Engineer: An aspartate juts from a helix in the middle of this site, on a RidA family protein from Streptomyces. Facing it is the sheet of an 84-residue minibinder.

The target is: MTDAVRKVVTGAPWEEQFGYSRAVELPNGLVLVSGCTSVIGGQIAGGGPYEQAINSFNVAFDALKKLDLGPEDVVRTRMYITHARDVDEVGRAHKELFEAVRPAASMIIVSGFVDPSLVVEVEVEAYRSGAE

The starting binder is: GAVERIEIKYPGMSEEEFLRKVEKEIKEVLEKLKRDGANYFVRFRTGNGREVLLNMYQDADEPNIAVAWVYFKGKYKYLEVRIR

Predicted structure:
């Protein structure tokens, strides 16, 4: 068995332009997923913070699936939001997706994202249980 | 796409029978998802009080694929449908 880092690349232009992967898995089973936003089919989708949070986590779940992992493997979430008033909507999305999983979580207010219509970005970390 | 909530209850049904019905309905909803562009987030309980969570959406990178993550009995099950 190799101890190499596994990488998920989707072919998105920014991955090549800025030299990053959608996700990486370390030999010890830790998985880091790059920040995800509400972009579906190359288009920004969803209007409000609740919908953007759901869409953003779904992008992260798609990345985990490429590593044969899923939502139950998530151990850490970070939610970046542009407006303090959106805490309850984004928190509701998080509870709906993770109530049974209960990862470590942070919610952080930031000044903005590259596109002003985006109001939520999320990061997840996962762990492959039984990795050796 | 818009996120919608649908509450589905199947009282009086065995867990096995319920899972077969839910899986069939998920595939029908996934076919509809392509047409409507909507995401579906559904939470319900079986007749035994077990929680089922459905998170259904269009794959962000593969527009012809609709996805469902089904939480049931402490496990997640992944389903996908190629949309025509």
């Amino acid at each position: 068995m190799t101890d190499a880092v596994r990488k998920v690349v989707t072919g998105a232009p920014w991955e090549e332009q800025f030299g990053y992967s959608r996700a990486v898995e370390l030999p010890n089973g830790l998985v880091l997923v790059s920040g995800c936003t509400s972009v579906i089919g190359g288009q920004i989708a969803g209007g409000g913070p609740y919908e953007q949070a759901i869409n953003s986590f779904n992008v992260a779940f798609d990345a985990l699936k490429k590593l044969d992992l899923g939502p139950e493997d998530v151990v850490r979430t970070r939610m970046y939001i542009t407006h303090a008033r959106d805490v309850d909507e984004v928190g509701r999305a998080h509870k709906e997706l993770f109530e049974a999983v209960r990862p470590a979580a942070s919610m952080i207010i930031v000044s903005g994202f590259v596109d002003p219509s985006l109001v939520v970005e999320v990061e997840v970390e996962a762990y492959r249980s039984g990795a050796e | 796409g818009a996120v919608e909530r649908i509450e589905i209850k199947y009282p009086g049904m065995s867990e096995e029978e319920f899972l077969r019905k839910v899986e069939k309905e998920i595939k029908e909803v996934l076919e509809k998802l392509k047409r409507d562009g909507a995401n579906y987030f559904v939470r319900f309980r079986t007749g035994n009080g077990r929680e089922v969570l459905l998170n259904m959406y269009q794959d962000a990178d593969e527009p012809n694929i609709a996805v469902a993550w089904v939480y049931f009995k402490g496990k997640y099950k992944y389903l996908e449908v190629r949309i025509r």

Analyst: All structures here are models, and all binding outcomes are predicted from them, not measured. That aspartate is target D62. Each round makes one or more replacements in the template, meaning the best design so far, and is compared with it.

Engineer: Binder V67, on strand 4, only grazes target D62. With V67W, does the binder hold on any differently?

Analyst: Yes, it is predicted to lose some hold. The variant has no reliable placement on the target, so its contacts are unknown. Tryptophan may be too bulky for the space. The starting design remains the template.

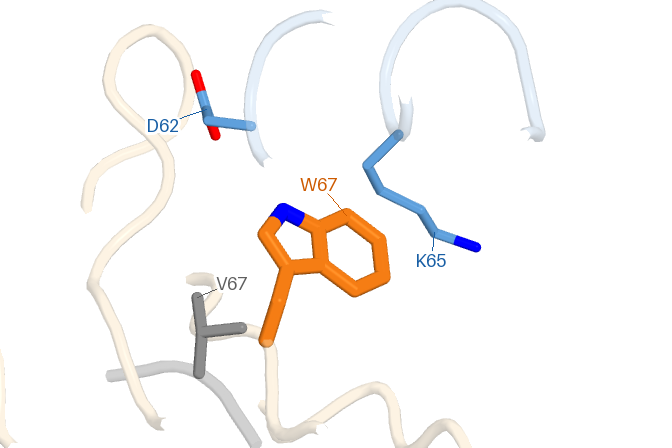
V67W near target D62 and K65, with the old side chain gray, the new one orange and target residues blue. Throughout, dashed lines are the polar contacts of just the one model drawn; the discussion ignores those that don't recur across predictions.

Engineer: Binder N39, on strand 2, hydrogen bonds to target N55, while binder loop residue D59 lies close to target D62. Does N39T+D59S make the binder stick better?

Analyst: Yes, predicted binding improves, and this becomes the template. T39 keeps the bond to target N55, and S59 hydrogen bonds to target D62. Trading repulsion between carboxylates for a hydroxyl donor is a plausible reason, though neither replacement can be credited alone.

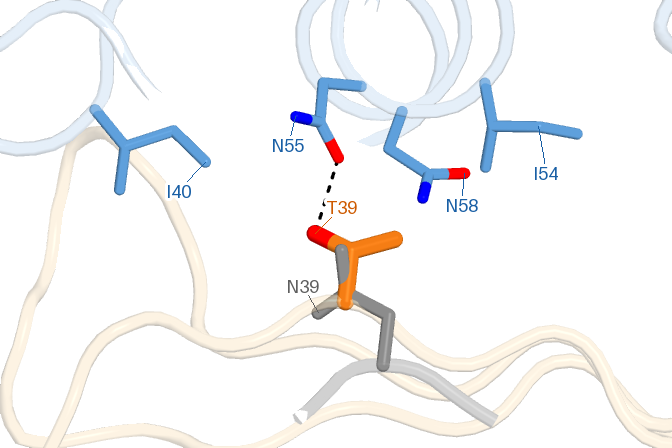
N39T beside target I40, I54, N55 and N58.

Engineer: Binder W69, on strand 4, rests against target F61, K65, G70 and P71. Would W69F outcompete the template?

Analyst: No, it is expected to lose by a wide margin, and no dependable bound arrangement emerges. Phenylalanine is still aromatic, but its smaller ring probably cannot cover the patch that the indole spans.

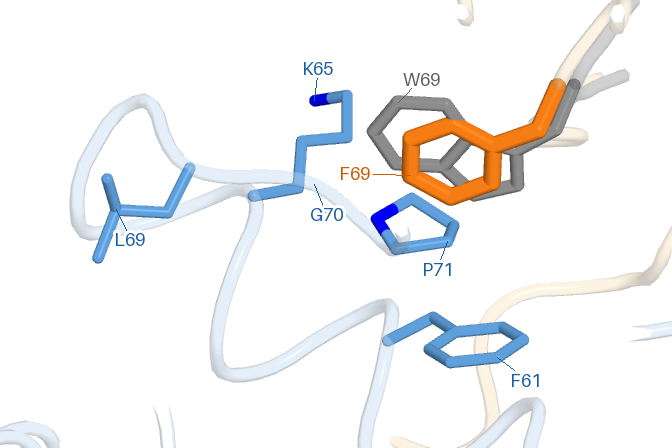
W69F among target F61, K65, G70 and P71.

Engineer: Binder D61 sits in a loop, against target T10. Is D61V an improvement?

Analyst: No, it's a predicted step backward. Valine still touches T10, and binder T39 and F41 gain contact with target I54. However, T39 loses its bond to target N55, and the binder's own N55 leaves target L97. The loop change seems to shift the fit farther along the sheet.

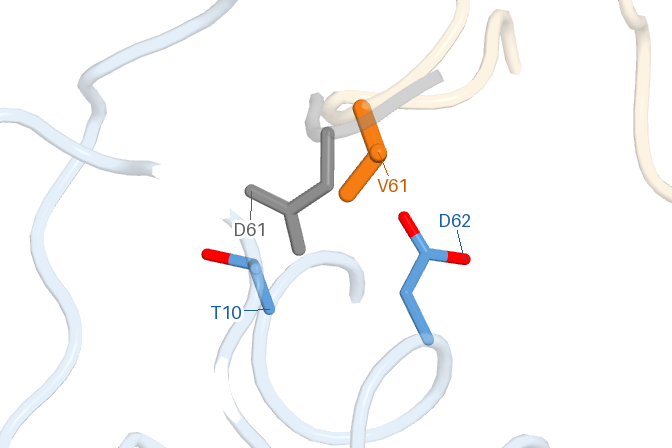
D61V with target T10 and D62.

Engineer: Binder Y57, on strand 3, lies against target N58 and D62 and hydrogen bonds to the latter. Is Y57K an upgrade?

Analyst: No, it's a large computed downgrade, with no trustworthy docking. Lysine could in principle pair with the aspartate, but a flexible charged chain apparently cannot stand in for a ring that both packs and positions a hydroxyl.

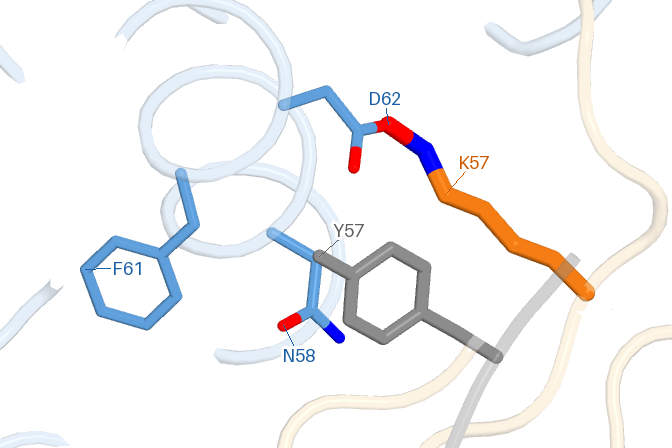
Y57K facing target N58, F61 and D62.

Engineer: Y57D+E62D changes that same tyrosine along with binder loop residue E62, which just brushes target K66. Does the hold change?

Analyst: Yes, the predicted hold is far weaker, and the complex is too uncertain to read. Aspartate at 57 removes the ring and would put a negative charge by target D62. That is a likely cause, but this round doesn't separate the replacements.

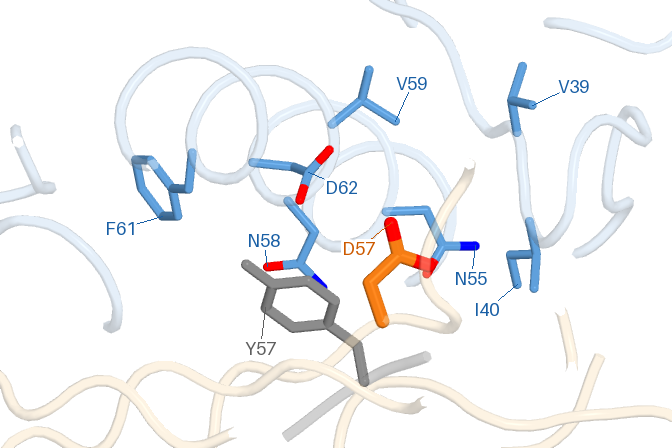
Y57D amid target I40, N55, N58, F61 and D62.

Engineer: Binder T39 hydrogen bonds to target N55. Does T39Y help it stick?

Analyst: No, modelled binding stays roughly where it was. Tyrosine gives up that bond and lies against target Y50, E51 and I54. Binder F41 also reaches I54, while binder Y76 loses its bond to the backbone of target L97. The gains and losses may cancel, and the template keeps T39.

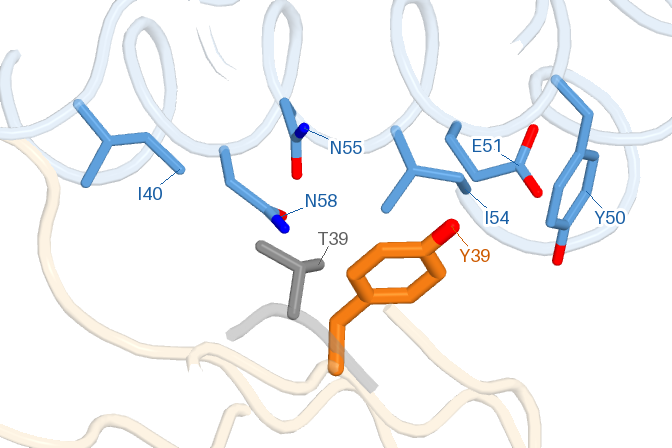
T39Y alongside target Y50, E51, I54 and N55.

Engineer: Back at binder D61, which touches target T10, would D61E beat the template?

Analyst: No, by prediction it would lose. Glutamate keeps T10 and adds a salt bridge to target K66, while binder F41 trades target E96 for I54. The contacts don't clearly explain the loss. Since valine also does worse, the loop may prefer aspartate's particular size and polarity.

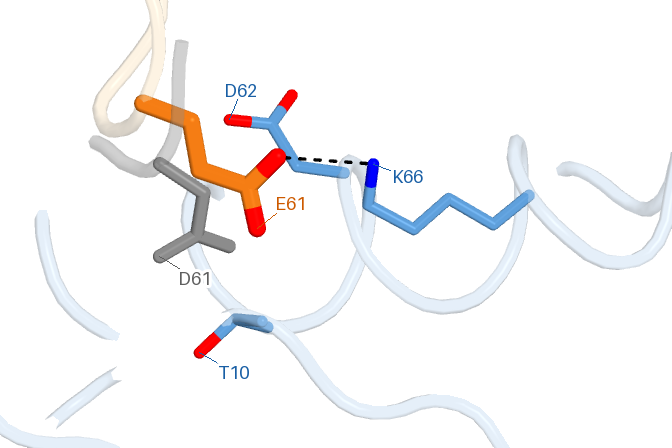
D61E near target T10, D62 and K66.

Engineer: Binder E62 makes only glancing contact with target K66. Does E62F improve on the template?

Analyst: No, computed binding slips. Phenylalanine finds no lasting partner. Binder D61 gains a salt bridge to K66, but binder S59 loses its bond to target D62, and binder A60 and N55 come away from target I40 and L97, respectively. The replacement probably unsettles the loop.

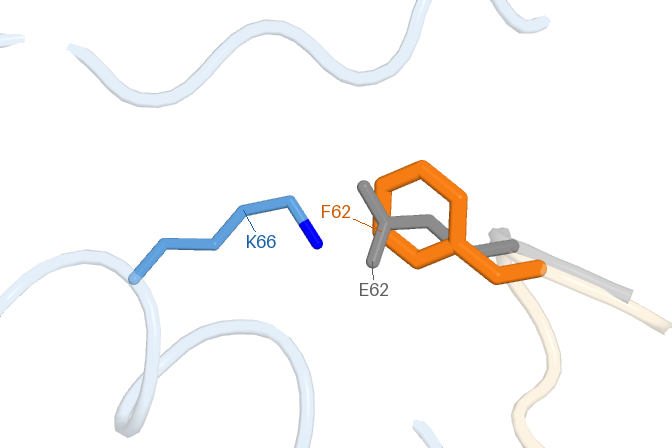
E62F with target K66.

Engineer: Binder Y78, on strand 5, leans on target K65. Is Y78E an upgrade?

Analyst: No, it's a predicted downgrade, and the binder's position becomes uncertain. Opposite charges look attractive, but lysine also has a long hydrocarbon stem, and a ring lying along it may be worth more than an exposed charge pair.

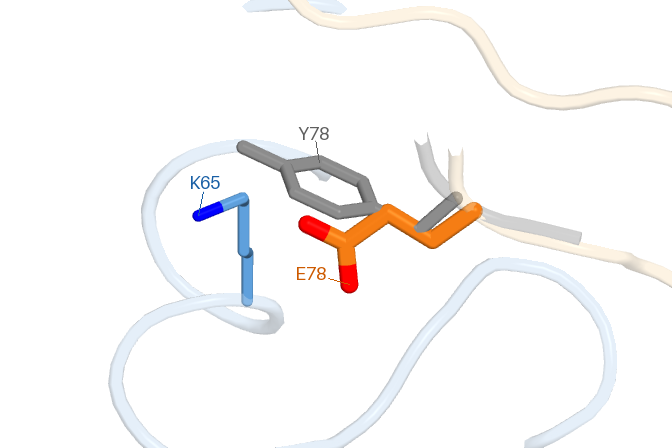
Y78E next to target K65.

Engineer: Binder Y57 supplies packing against target N58 and D62, plus its hydrogen bond. Does swapping in Y57I alter the grip?

Analyst: Yes, the expected grip is much poorer, with no convincing bound model. Hydrophobic bulk alone seems insufficient. Taken with the lysine and aspartate variants, this suggests a need for tyrosine's flat ring, its hydroxyl, or both.

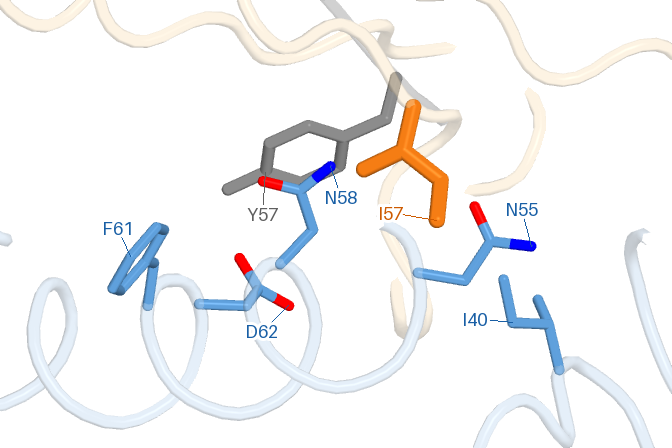
Y57I among target I40, N55, N58, F61 and D62.

Engineer: Binder W69 covers target F61, K65, G70 and P71. Does W69Q make it stick better?

Analyst: No, predicted binding is far worse, and no placement is dependable. Glutamine offers an NH donor, as tryptophan does, but little nonpolar surface. With phenylalanine also falling far short, the breadth of the indole probably matters.

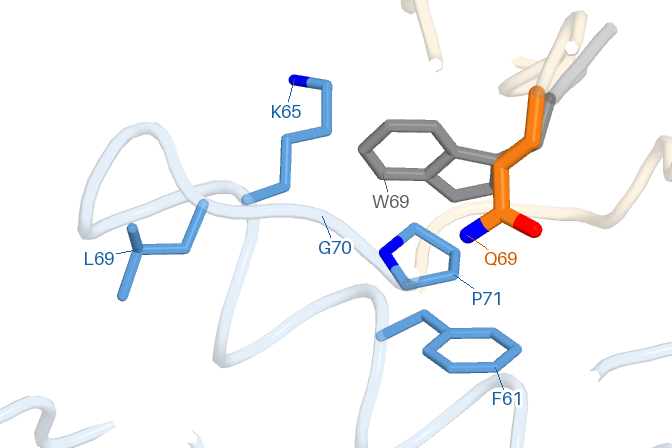
W69Q opposite target F61, K65, G70 and P71.

Engineer: Binder G12 is in a loop with no persistent target contact. Would G12P outcompete the template?

Analyst: Yes, it is predicted to, so it is carried forward. Proline makes no steady contact either, while binder T39 loses its bond to target N55 and binder N55 leaves target L97. The contacts don't explain the gain. Proline restricts the backbone and might steady the binder's fold.

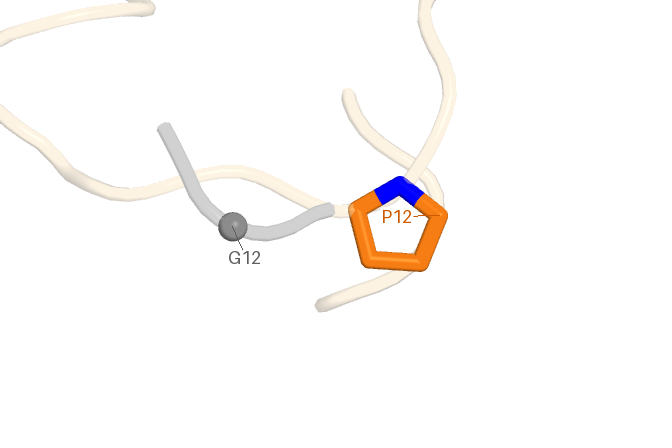
G12P, with the old binder laid onto the new pose and no target residue close enough to draw.

Engineer: Binder Y76, on strand 5, nestles against target P71, E72 and V101, with a backbone hydrogen bond to E72. Is Y76R an improvement?

Analyst: No, it's a step backward in the predictions. Arginine touches target G70 and E72 and forms salt bridges with E72 and D73. Binder A60, E62 and V67 also gain contacts with target D62, K66 and K65, respectively. But position 76 leaves P71 and V101, and binder Y71 leaves target A100. That nonpolar packing likely outweighs the new charge pairs.

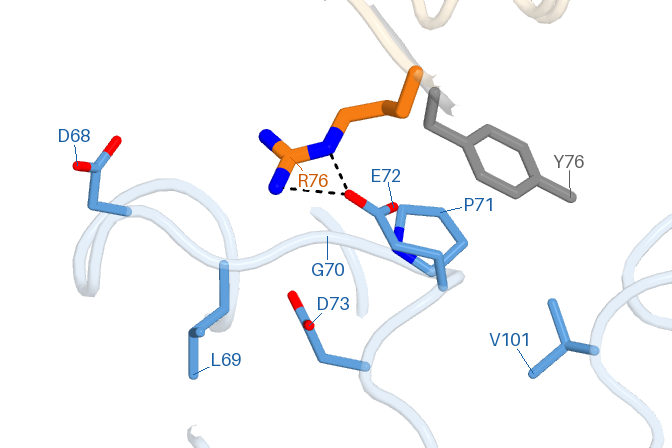
Y76R by target G70, P71, E72, D73 and V101.

Engineer: In this template, binder F41 on strand 2 only skims target E96 and L97. Is F41L an upgrade?

Analyst: Yes, a large predicted upgrade, and it becomes the template. Leucine settles against target I54. A smaller, branched side chain probably fits between these helices more comfortably than a rigid ring does.

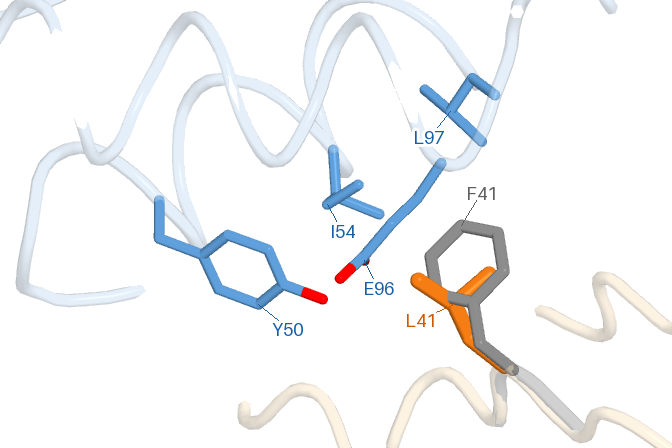
F41L amid target Y50, I54, E96 and L97.

Engineer: Binder A2, in the N-terminal loop, scarcely reaches target E51. Does A2Y hold on any differently?

Analyst: Not really; the computed hold is about the same. Tyrosine also just grazes E51, so its extra surface seems to go unused. The template keeps alanine.

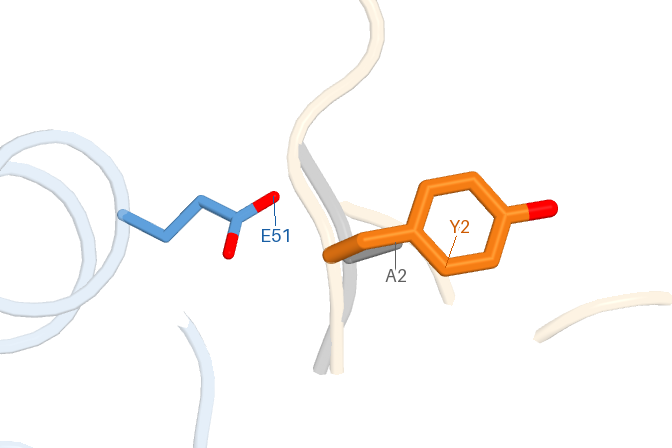
A2Y near target E51.

Engineer: Binder G1 lightly touches target A45, G46, E51 and N55. Binder loop residue A60 sits against target I40, and its backbone hydrogen bonds to target D62 and to the backbone of target G41. Does G1Y+A60L stick better?

Analyst: No, modelled binding worsens. Y1 reaches target I40, and L60 touches target I40 and V59 while keeping the D62 bond. The G41 bond disappears, as does the one from binder S59 to D62. Leucine may push the loop out of position, although the effect of G1Y can't be separated.

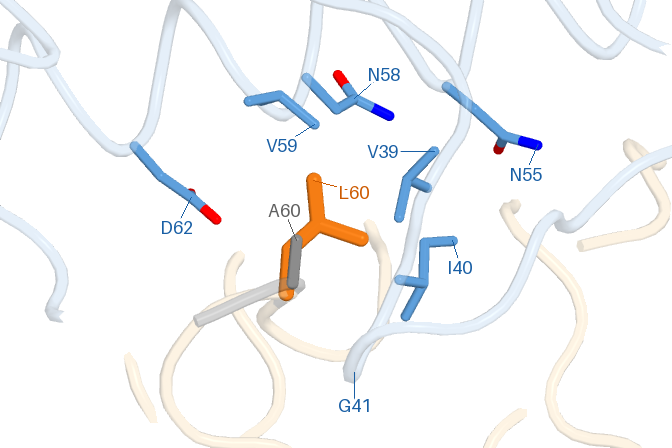
A60L beside target I40, G41, V59 and D62.

Engineer: With binder A60 still against target I40 and bonded to G41 and D62, would A60E alone outcompete the template?

Analyst: No, it is expected to lose. Glutamate forms a salt bridge with target R22, touches I40 and V59, and keeps the D62 bond. Binder D61 swaps target T10 for a salt bridge to K66. The G41 bond is again missing, which suggests that larger side chains hold the two backbones apart.

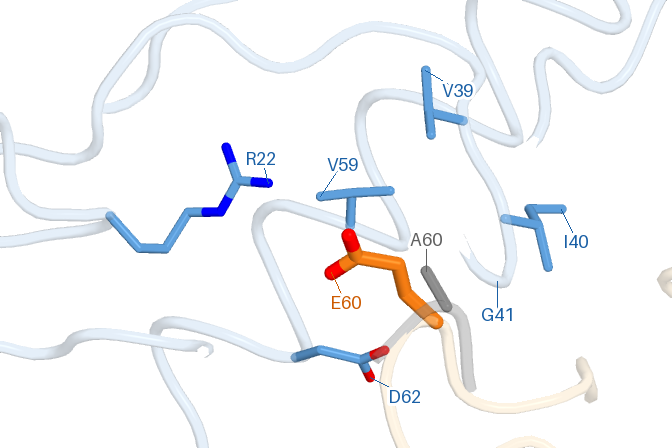
A60E with target R22, I40, G41, V59 and D62.

Engineer: Which design comes out on top?

Analyst: The one carrying G12P+N39T+F41L+D59S. It is predicted to bind far better than the start, and its interface is modelled with confidence.

Its sequence is: GAVERIEIKYPPMSEEEFLRKVEKEIKEVLEKLKRDGATYLVRFRTGNGREVLLNMYQSADEPNIAVAWVYFKGKYKYLEVRIR

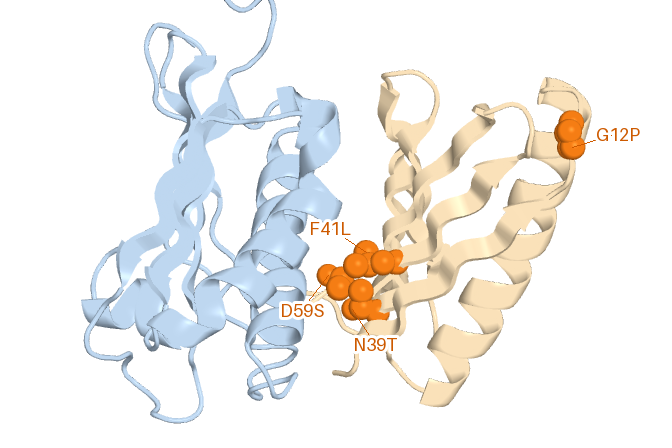
The whole final complex, with the target pale blue, the binder pale orange and side chains that differ from the start as orange spheres.

Engineer: What does this target want from a binder?

Analyst: The predictions favor a sheet that lays aromatic side chains across its helices. Binder position 57 needs tyrosine for target N58 and D62, and position 69 needs tryptophan for target F61, K65, G70 and P71. Binder tyrosines 71, 76 and 78 extend that packing to target A100, the P71 and V101 patch, and K65, respectively. At binder position 41, leucine against target I54 is preferred to phenylalanine.

In the binder's loops, they favor a small neutral donor such as serine at 59 beside target D62, alanine at 60 where the backbone meets target G41, aspartate at 61, and proline at 12, away from the interface. They argue against shrinking W69, adding bulk at binder positions 60 or 67, putting phenylalanine at 62, and giving up a well-packed tyrosine for the prospect of a salt bridge.